# Substitutions in a nanobody directed at an OsmC-like protein

An isoleucine on a β-strand sits at the centre of the modelled binding site on this OsmC-like protein from Rathayibacter. Its backbone is available for hydrogen bonding, and its side chain lies beside a helix, where it offers a nonpolar surface. The binder is a 115-residue nanobody (VHH). All structures and binding outcomes described here are computed rather than measured.

Target sequence: MMQGYVEVSCIVIGAAEESQFDDAICGVATEMSRLEGGLGVAISGSASTRSLVFEIPVDDEDDTNDPLTWALALVRAASHAASLGTPGWPTVRVEEMRRDSVEAPAVV

Starting nanobody sequence: EVQLVESGGGLVQTGDSLRLSCAASGSITNIDSMAWFRQAPGKQRELVARVFKGDVTLYADFAKVRFTISRDTAKQTVYLQMSSLRPEDTAVYYCAVEWEGGTYWGQGTQVTVSS

Residues are numbered sequentially along each chain, not by an antibody scheme. In the starting model, the nanobody's CDR2 runs alongside the target strand: T57 forms backbone hydrogen bonds with target V41 and the central I43, and Y59 with I43 and G45. Nanobody F52, V56 and L58 lie against the target helix, while framework residues D61 and K64 meet target S44 to S46. Each step changes the nanobody and is compared with the reference, the best design up to that point.

## Step 1: V56→I and Y59→M

With V56→I and Y59→M in CDR2, predicted affinity decreases sharply. In the reference, V56 rests against target M32, S33 and I43, and Y59 pairs with the strand. The variant has no reliable bound model. Crowding by isoleucine and loss of the aromatic ring are both possible causes, and neither substitution is retained.

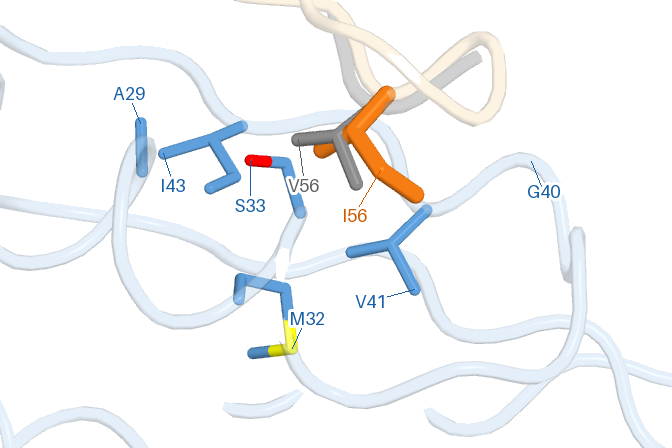
V56→I overlaid on the reference pose near target M32, S33 and I43, with the old side chain gray, the new one orange and target residues blue. The close-ups each come from a single predicted structure, whose polar contacts are dashed; the text goes by what most predictions agree on, which may be fewer bonds.

## Step 2: F52→P and D55→E

The CDR2 pair F52→P and D55→E is expected to reduce affinity greatly. F52 covers target A29, T30 and S33 on the helix, whereas D55 only grazes G40 and V41. Proline removes the aromatic surface and constrains the backbone, but the variant cannot be placed with confidence and the two effects are inseparable.

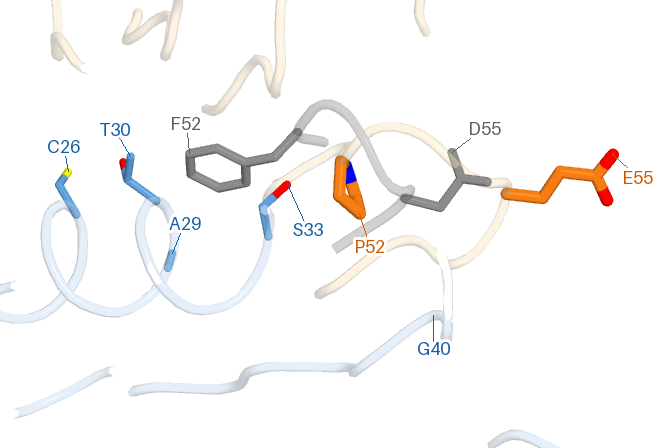
F52→P and D55→E with target A29, T30, S33 and G40.

## Step 3: V56→T

V56→T alone causes a large decrease in predicted affinity. Threonine has nearly the shape of valine but brings a hydroxyl to the contact with target M32, S33 and I43. That group may lack a hydrogen-bond partner in this design, although no dependable pose is available to show it. The reference keeps V56.

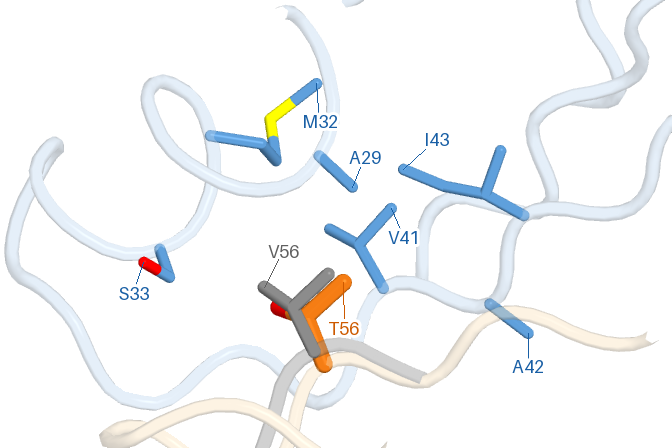
V56→T superimposed on the reference pose beside target M32, S33 and I43.

## Step 4: K53→G and T57→A

Combining K53→G and T57→A in CDR2 is expected to reduce affinity severely, and leaves no credible complex. K53 has only marginal contact with target S33, while T57 bonds to V41 and I43 through its backbone. Alanine could make the same bonds, but both new residues favor a strand less than the old ones and may loosen CDR2.

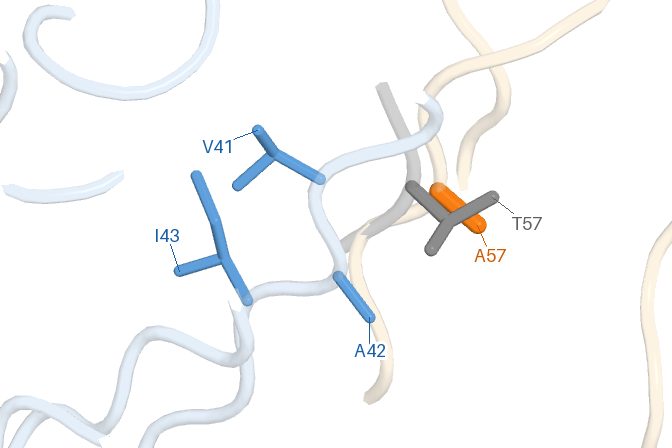
T57→A laid onto the reference pose next to target V41, A42 and I43.

## Step 5: F52→R and Y59→F

After F52→R and Y59→F, predicted affinity decreases steeply. The first puts a charge on the largely nonpolar patch around target A29 and T30, and the second removes a hydroxyl from a strand-pairing residue. Arginine is the more drastic change, but the binding mode is unresolved and the loss cannot be assigned. The starting design remains the reference.

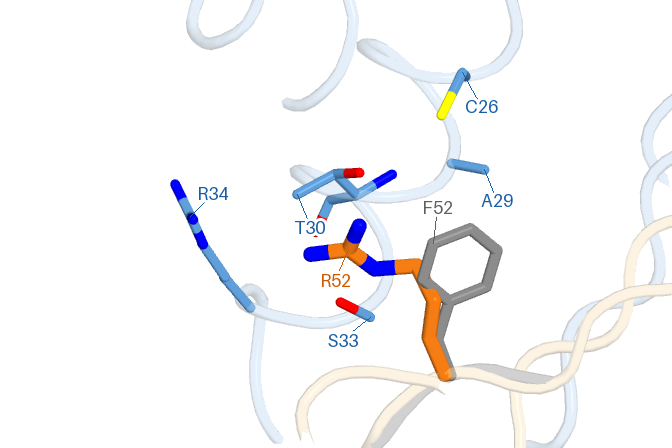
F52→R laid onto the reference pose near target A29, T30, S33 and R34.

## Step 6: T57→R

T57→R is expected to enhance affinity. Arginine preserves the backbone pairing with target V41 and I43 and adds a hydrogen bond to the backbone of G40. Its long side chain can donate to a loop carbonyl that threonine is presumably too short to reach, which plausibly explains the gain. This variant becomes the reference.

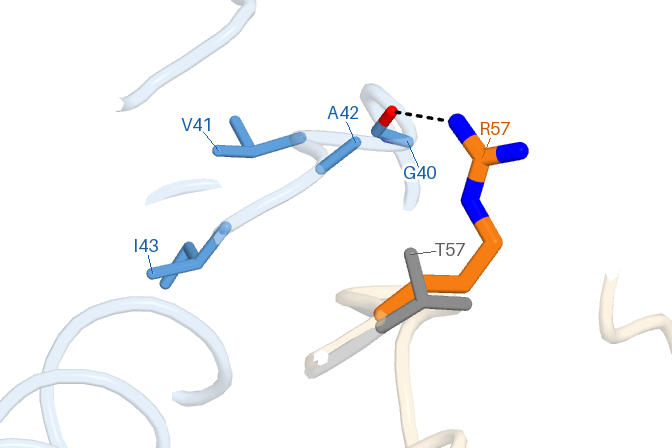
T57→R alongside target G40, V41, A42 and I43.

## Step 7: K53→Q

K53→Q leaves predicted affinity essentially unchanged. Lysine and glutamine both just brush target S33, so the positive charge at this peripheral position appears to contribute little. The reference keeps K53.

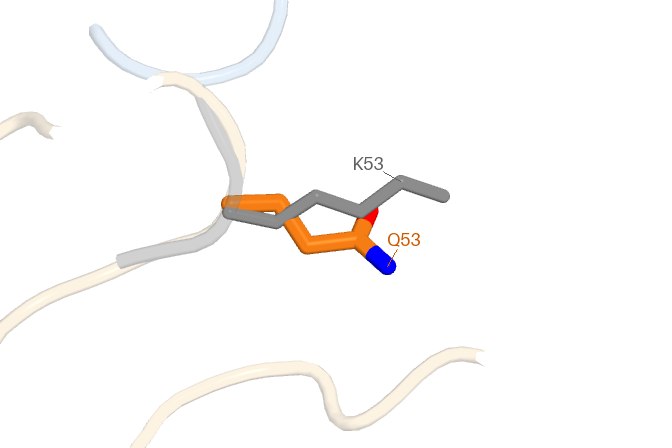
K53→Q, with no target residue near enough to be drawn.

## Step 8: G54→Y and Y59→S

Predicted affinity decreases greatly with the CDR2 substitutions G54→Y and Y59→S. In the reference, G54 forms a backbone hydrogen bond with target G38, and Y59 pairs with I43 and G45. Tyrosine may fit the glycine turn poorly, and serine may give the strand less support. No trustworthy pose emerges to distinguish these possibilities, and both are dropped.

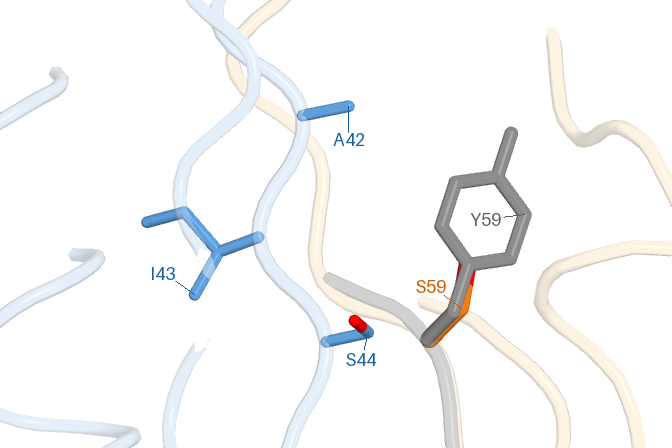
Y59→S overlaid on the reference pose by target A42, I43 and S44.

## Step 9: F52→S and D55→K

Together, F52→S and D55→K are expected to reduce affinity by a wide margin. Serine is too small to cover target A29, T30 and S33 as phenylalanine does, and lysine reverses the charge of a residue resting on G40. Either could contribute, since the modelled complex is too uncertain to interpret. The reference stands.

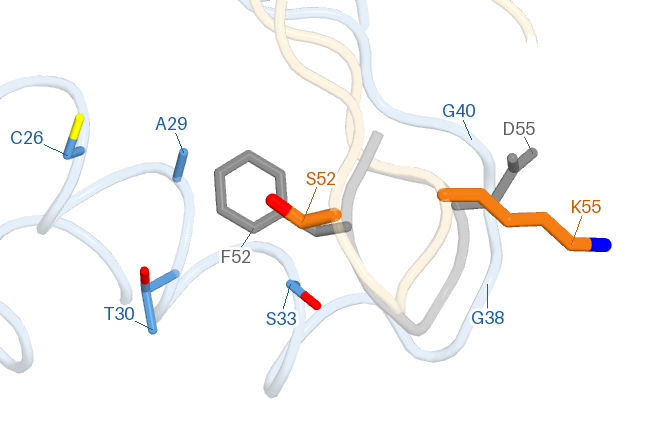
F52→S and D55→K near target A29, T30, S33, G38 and G40.

## Step 10: L58→F

With L58→F in CDR2, predicted affinity decreases. Leucine sits on target I43 in the reference, and phenylalanine extends the contact to I25, S44 and G45. Nanobody K53 also gains a backbone hydrogen bond to target S33, and V56 reaches A29. These added contacts do not explain the loss; the rigid ring may simply fit less well between helix and strand. L58 stays.

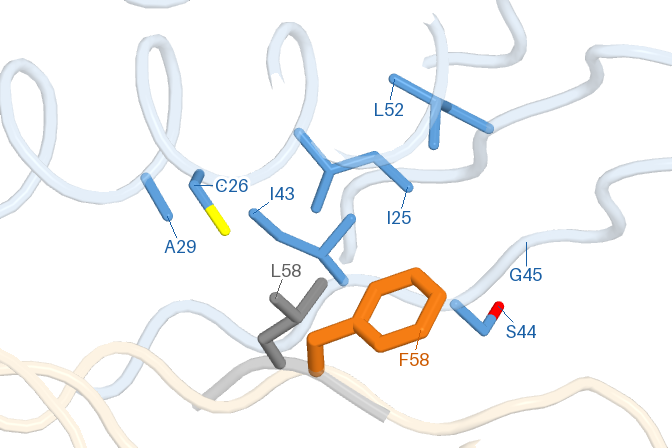
L58→F among target I25, C26, A29, I43, S44 and G45.

## Step 11: Y59→T

Y59→T is expected to reduce affinity and is not adopted. Threonine keeps the backbone hydrogen bonds to target I43 and G45, but nanobody R57 loses its bond to G40. The tyrosine side chain may therefore help position the neighbouring part of CDR2, even though its own hydrogen bonds to the target come from the backbone.

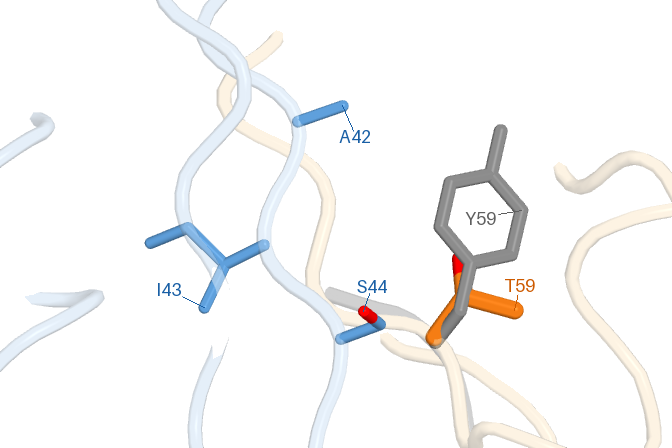
Y59→T beside target A42, I43 and S44.

## Step 12: K53→Q and D55→N

When K53→Q is joined by D55→N, predicted affinity increases. Q53 still skims target S33, N55 lies more loosely against G40 and V41 than D55 did against G40, and V56 loses contact with I43. The contacts thus offer no explanation. Because K53→Q alone has no clear effect on this same reference, D55→N is the likely source, perhaps by removing a negative charge near an acidic target. Both substitutions enter the reference.

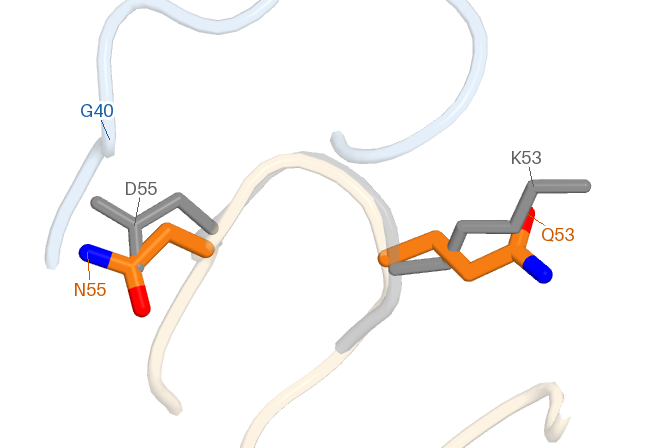
D55→N and K53→Q with target G40.

## Step 13: L58→M and Y59→D

A large decrease in predicted affinity follows L58→M and Y59→D. In the current reference, L58 nestles among target I25, C26, A29 and I43, and Y59 lies against S44 while pairing with the strand. Methionine is more flexible than leucine, and aspartate is charged and poorly suited to strands. The variant has no well-defined pose, so neither can be singled out, and both are discarded.

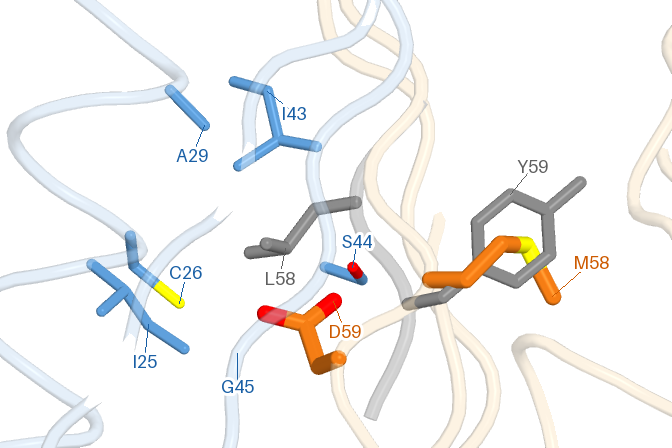
L58→M and Y59→D superimposed on the reference pose with target I25, C26, A29 and I43 to G45.

## Step 14: F52→E and Y59→S

F52→E with Y59→S is expected to reduce affinity drastically. The pair removes the aromatic rings that contact target A29, T30 and S33 on the helix and S44 on the strand. Placing a carboxylate against the helix patch is probably also costly, although no reliable complex is obtained. The reference is unchanged.

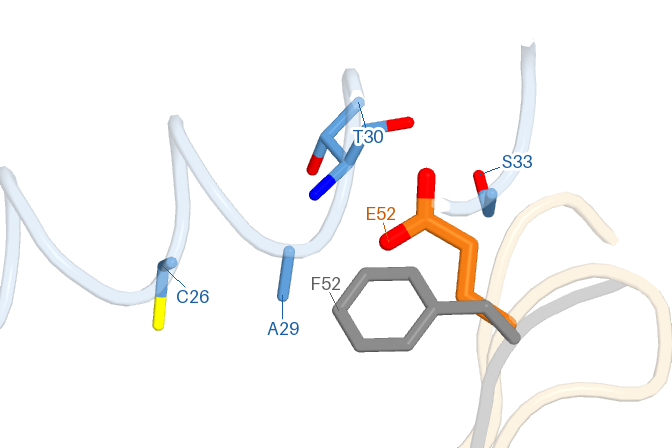
F52→E overlaid on the reference pose near target C26, A29, T30 and S33.

## Step 15: T29→S

Predicted affinity holds about level with T29→S in the nanobody's CDR1. Neither residue makes persistent contact with the target, so removing a methyl group here has little to act on. The substitution is not carried forward.

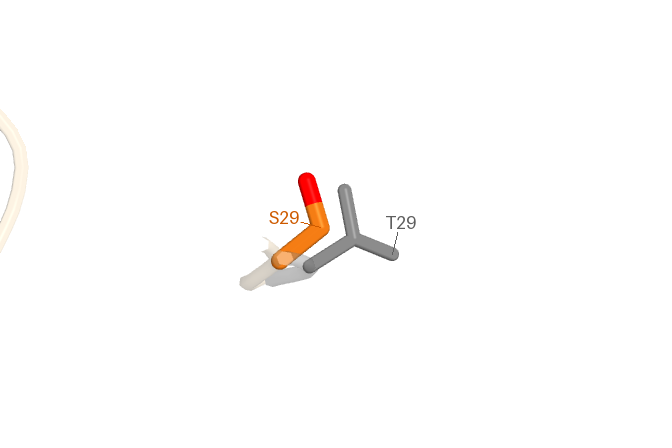
Nanobody T29→S, with no target residue within drawing range.

## Step 16: G54→R and N55→R

Introducing G54→R and N55→R decreases predicted affinity. G54 lightly touches target E36, G38 and G40; R54 makes similarly faint contact with S33, R34, E36 and G38, without a salt bridge. R55 remains as peripheral to G40 and V41 as N55. Loss of the flexible glycine or repulsion from target R34 may be responsible, and the pair is set aside.

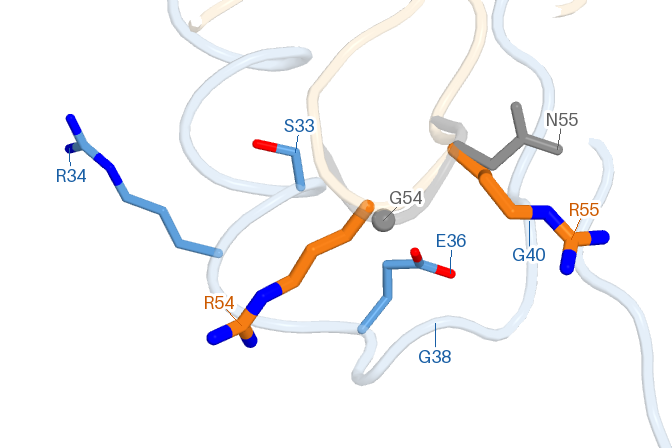
G54→R and N55→R facing target S33, R34, E36, G38 and G40.

## Step 17: R57→T and E98→D

The reversion R57→T, together with E98→D in CDR3, is expected to reduce affinity. Backbone pairing with target V41 and I43 persists, but the hydrogen bond to G40 disappears. Nanobody position 98 has no stable target contact with either side chain. Given step 6, losing arginine is the probable cause, and the reference keeps R57 and E98.

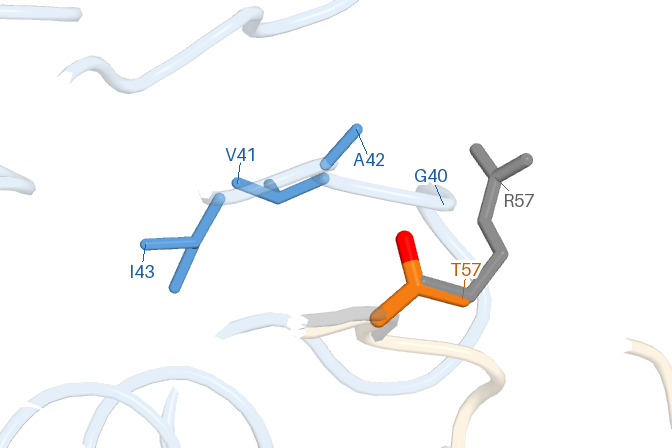
R57→T next to target G40, V41, A42 and I43.

## Step 18: R57→F

Predicted affinity decreases with R57→F. Phenylalanine maintains the backbone pairing and lies against target G40 and A42, but cannot donate arginine's hydrogen bond to G40. Nanobody V56 gains contact with target A29, while L58 loses C26 and A29. Nonpolar contact apparently does not compensate for the polar bond, and R57 is kept.

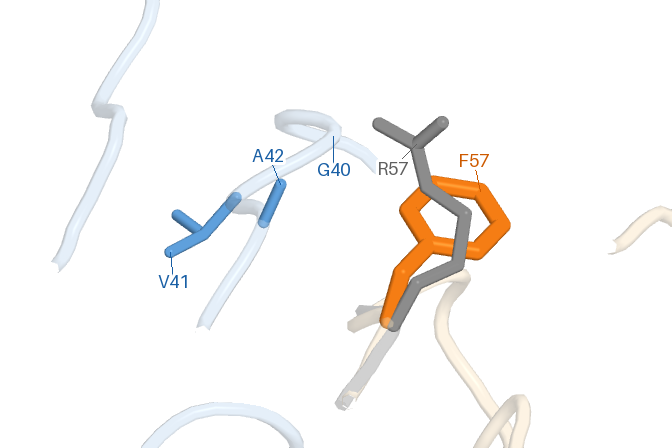
R57→F against target G40, V41 and A42.

## Step 19: V56→T and E100→G

V56→T combined with E100→G in CDR3 is expected to enhance affinity. V56 in the reference touches target M32, S33 and E36; threonine keeps the first two contacts and forms a hydrogen bond with E36. Nanobody L58 loses contact with target I25, and position 100 has no lasting target contact before or after.

The outcome contrasts with step 3, where V56→T alone greatly decreases predicted affinity in the starting design. The intervening substitutions may bring the hydroxyl within reach of E36. E100→G could also act indirectly, through charge or CDR3 conformation, so the gain belongs to the pair. Both are retained.

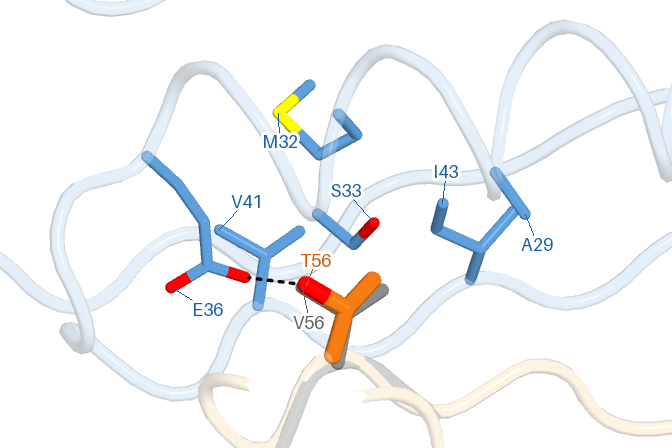
V56→T with target M32, S33, E36 and I43.

## Final design and preferences of the site

The step 19 variant is the best design overall, carrying K53→Q, D55→N, V56→T, T57→R and E100→G. Its predicted affinity is far higher than that of the starting nanobody, although the modelled interface is only moderately certain.

Final nanobody sequence: EVQLVESGGGLVQTGDSLRLSCAASGSITNIDSMAWFRQAPGKQRELVARVFQGNTRLYADFAKVRFTISRDTAKQTVYLQMSSLRPEDTAVYYCAVEWGGGTYWGQGTQVTVSS

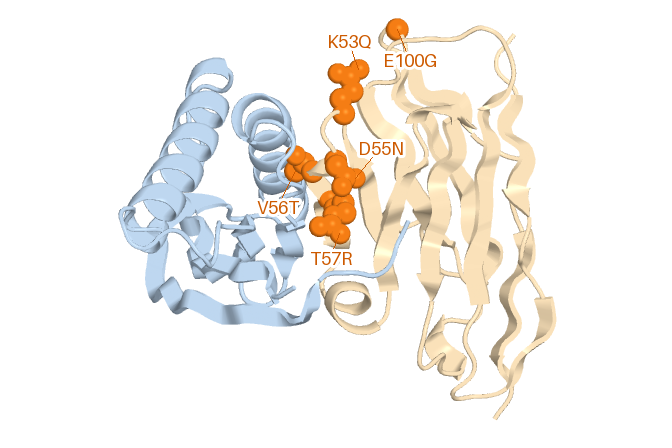
The whole final complex, with the target pale blue, the nanobody pale orange and side chains that differ from the start as orange spheres.

The predictions favor a CDR2 that pairs with the target strand while covering the adjacent helix. Nanobody R57 and Y59 supply backbone hydrogen bonds to target V41, I43 and G45, and framework D61 and K64 extend the interface along S44 to S46. Position 57 does best with a long donor that reaches the G40 backbone, arginine outperforming threonine and phenylalanine. Position 59 favors tyrosine, although only threonine is compared with it in isolation.

Against the helix, the models favor leucine at nanobody position 58, on target A29 and I43, and phenylalanine at 52, on A29, T30 and S33. Every variant lacking F52 fares far worse, though each carries a second substitution. Position 56 suits a small branched residue, with threonine favored only in the final background, where it bonds to target E36. At the edge, neutral asparagine appears preferable to aspartate at 55, while 53 accepts lysine or glutamine.

The predictions argue against an aromatic ring at 57 or 58 and, less conclusively, against small or charged residues at 52 and 59 or bulky replacements for G54. Broader contact alone does not increase predicted affinity at this site; the favored designs preserve the strand pairing and add hydrogen bonds beside it.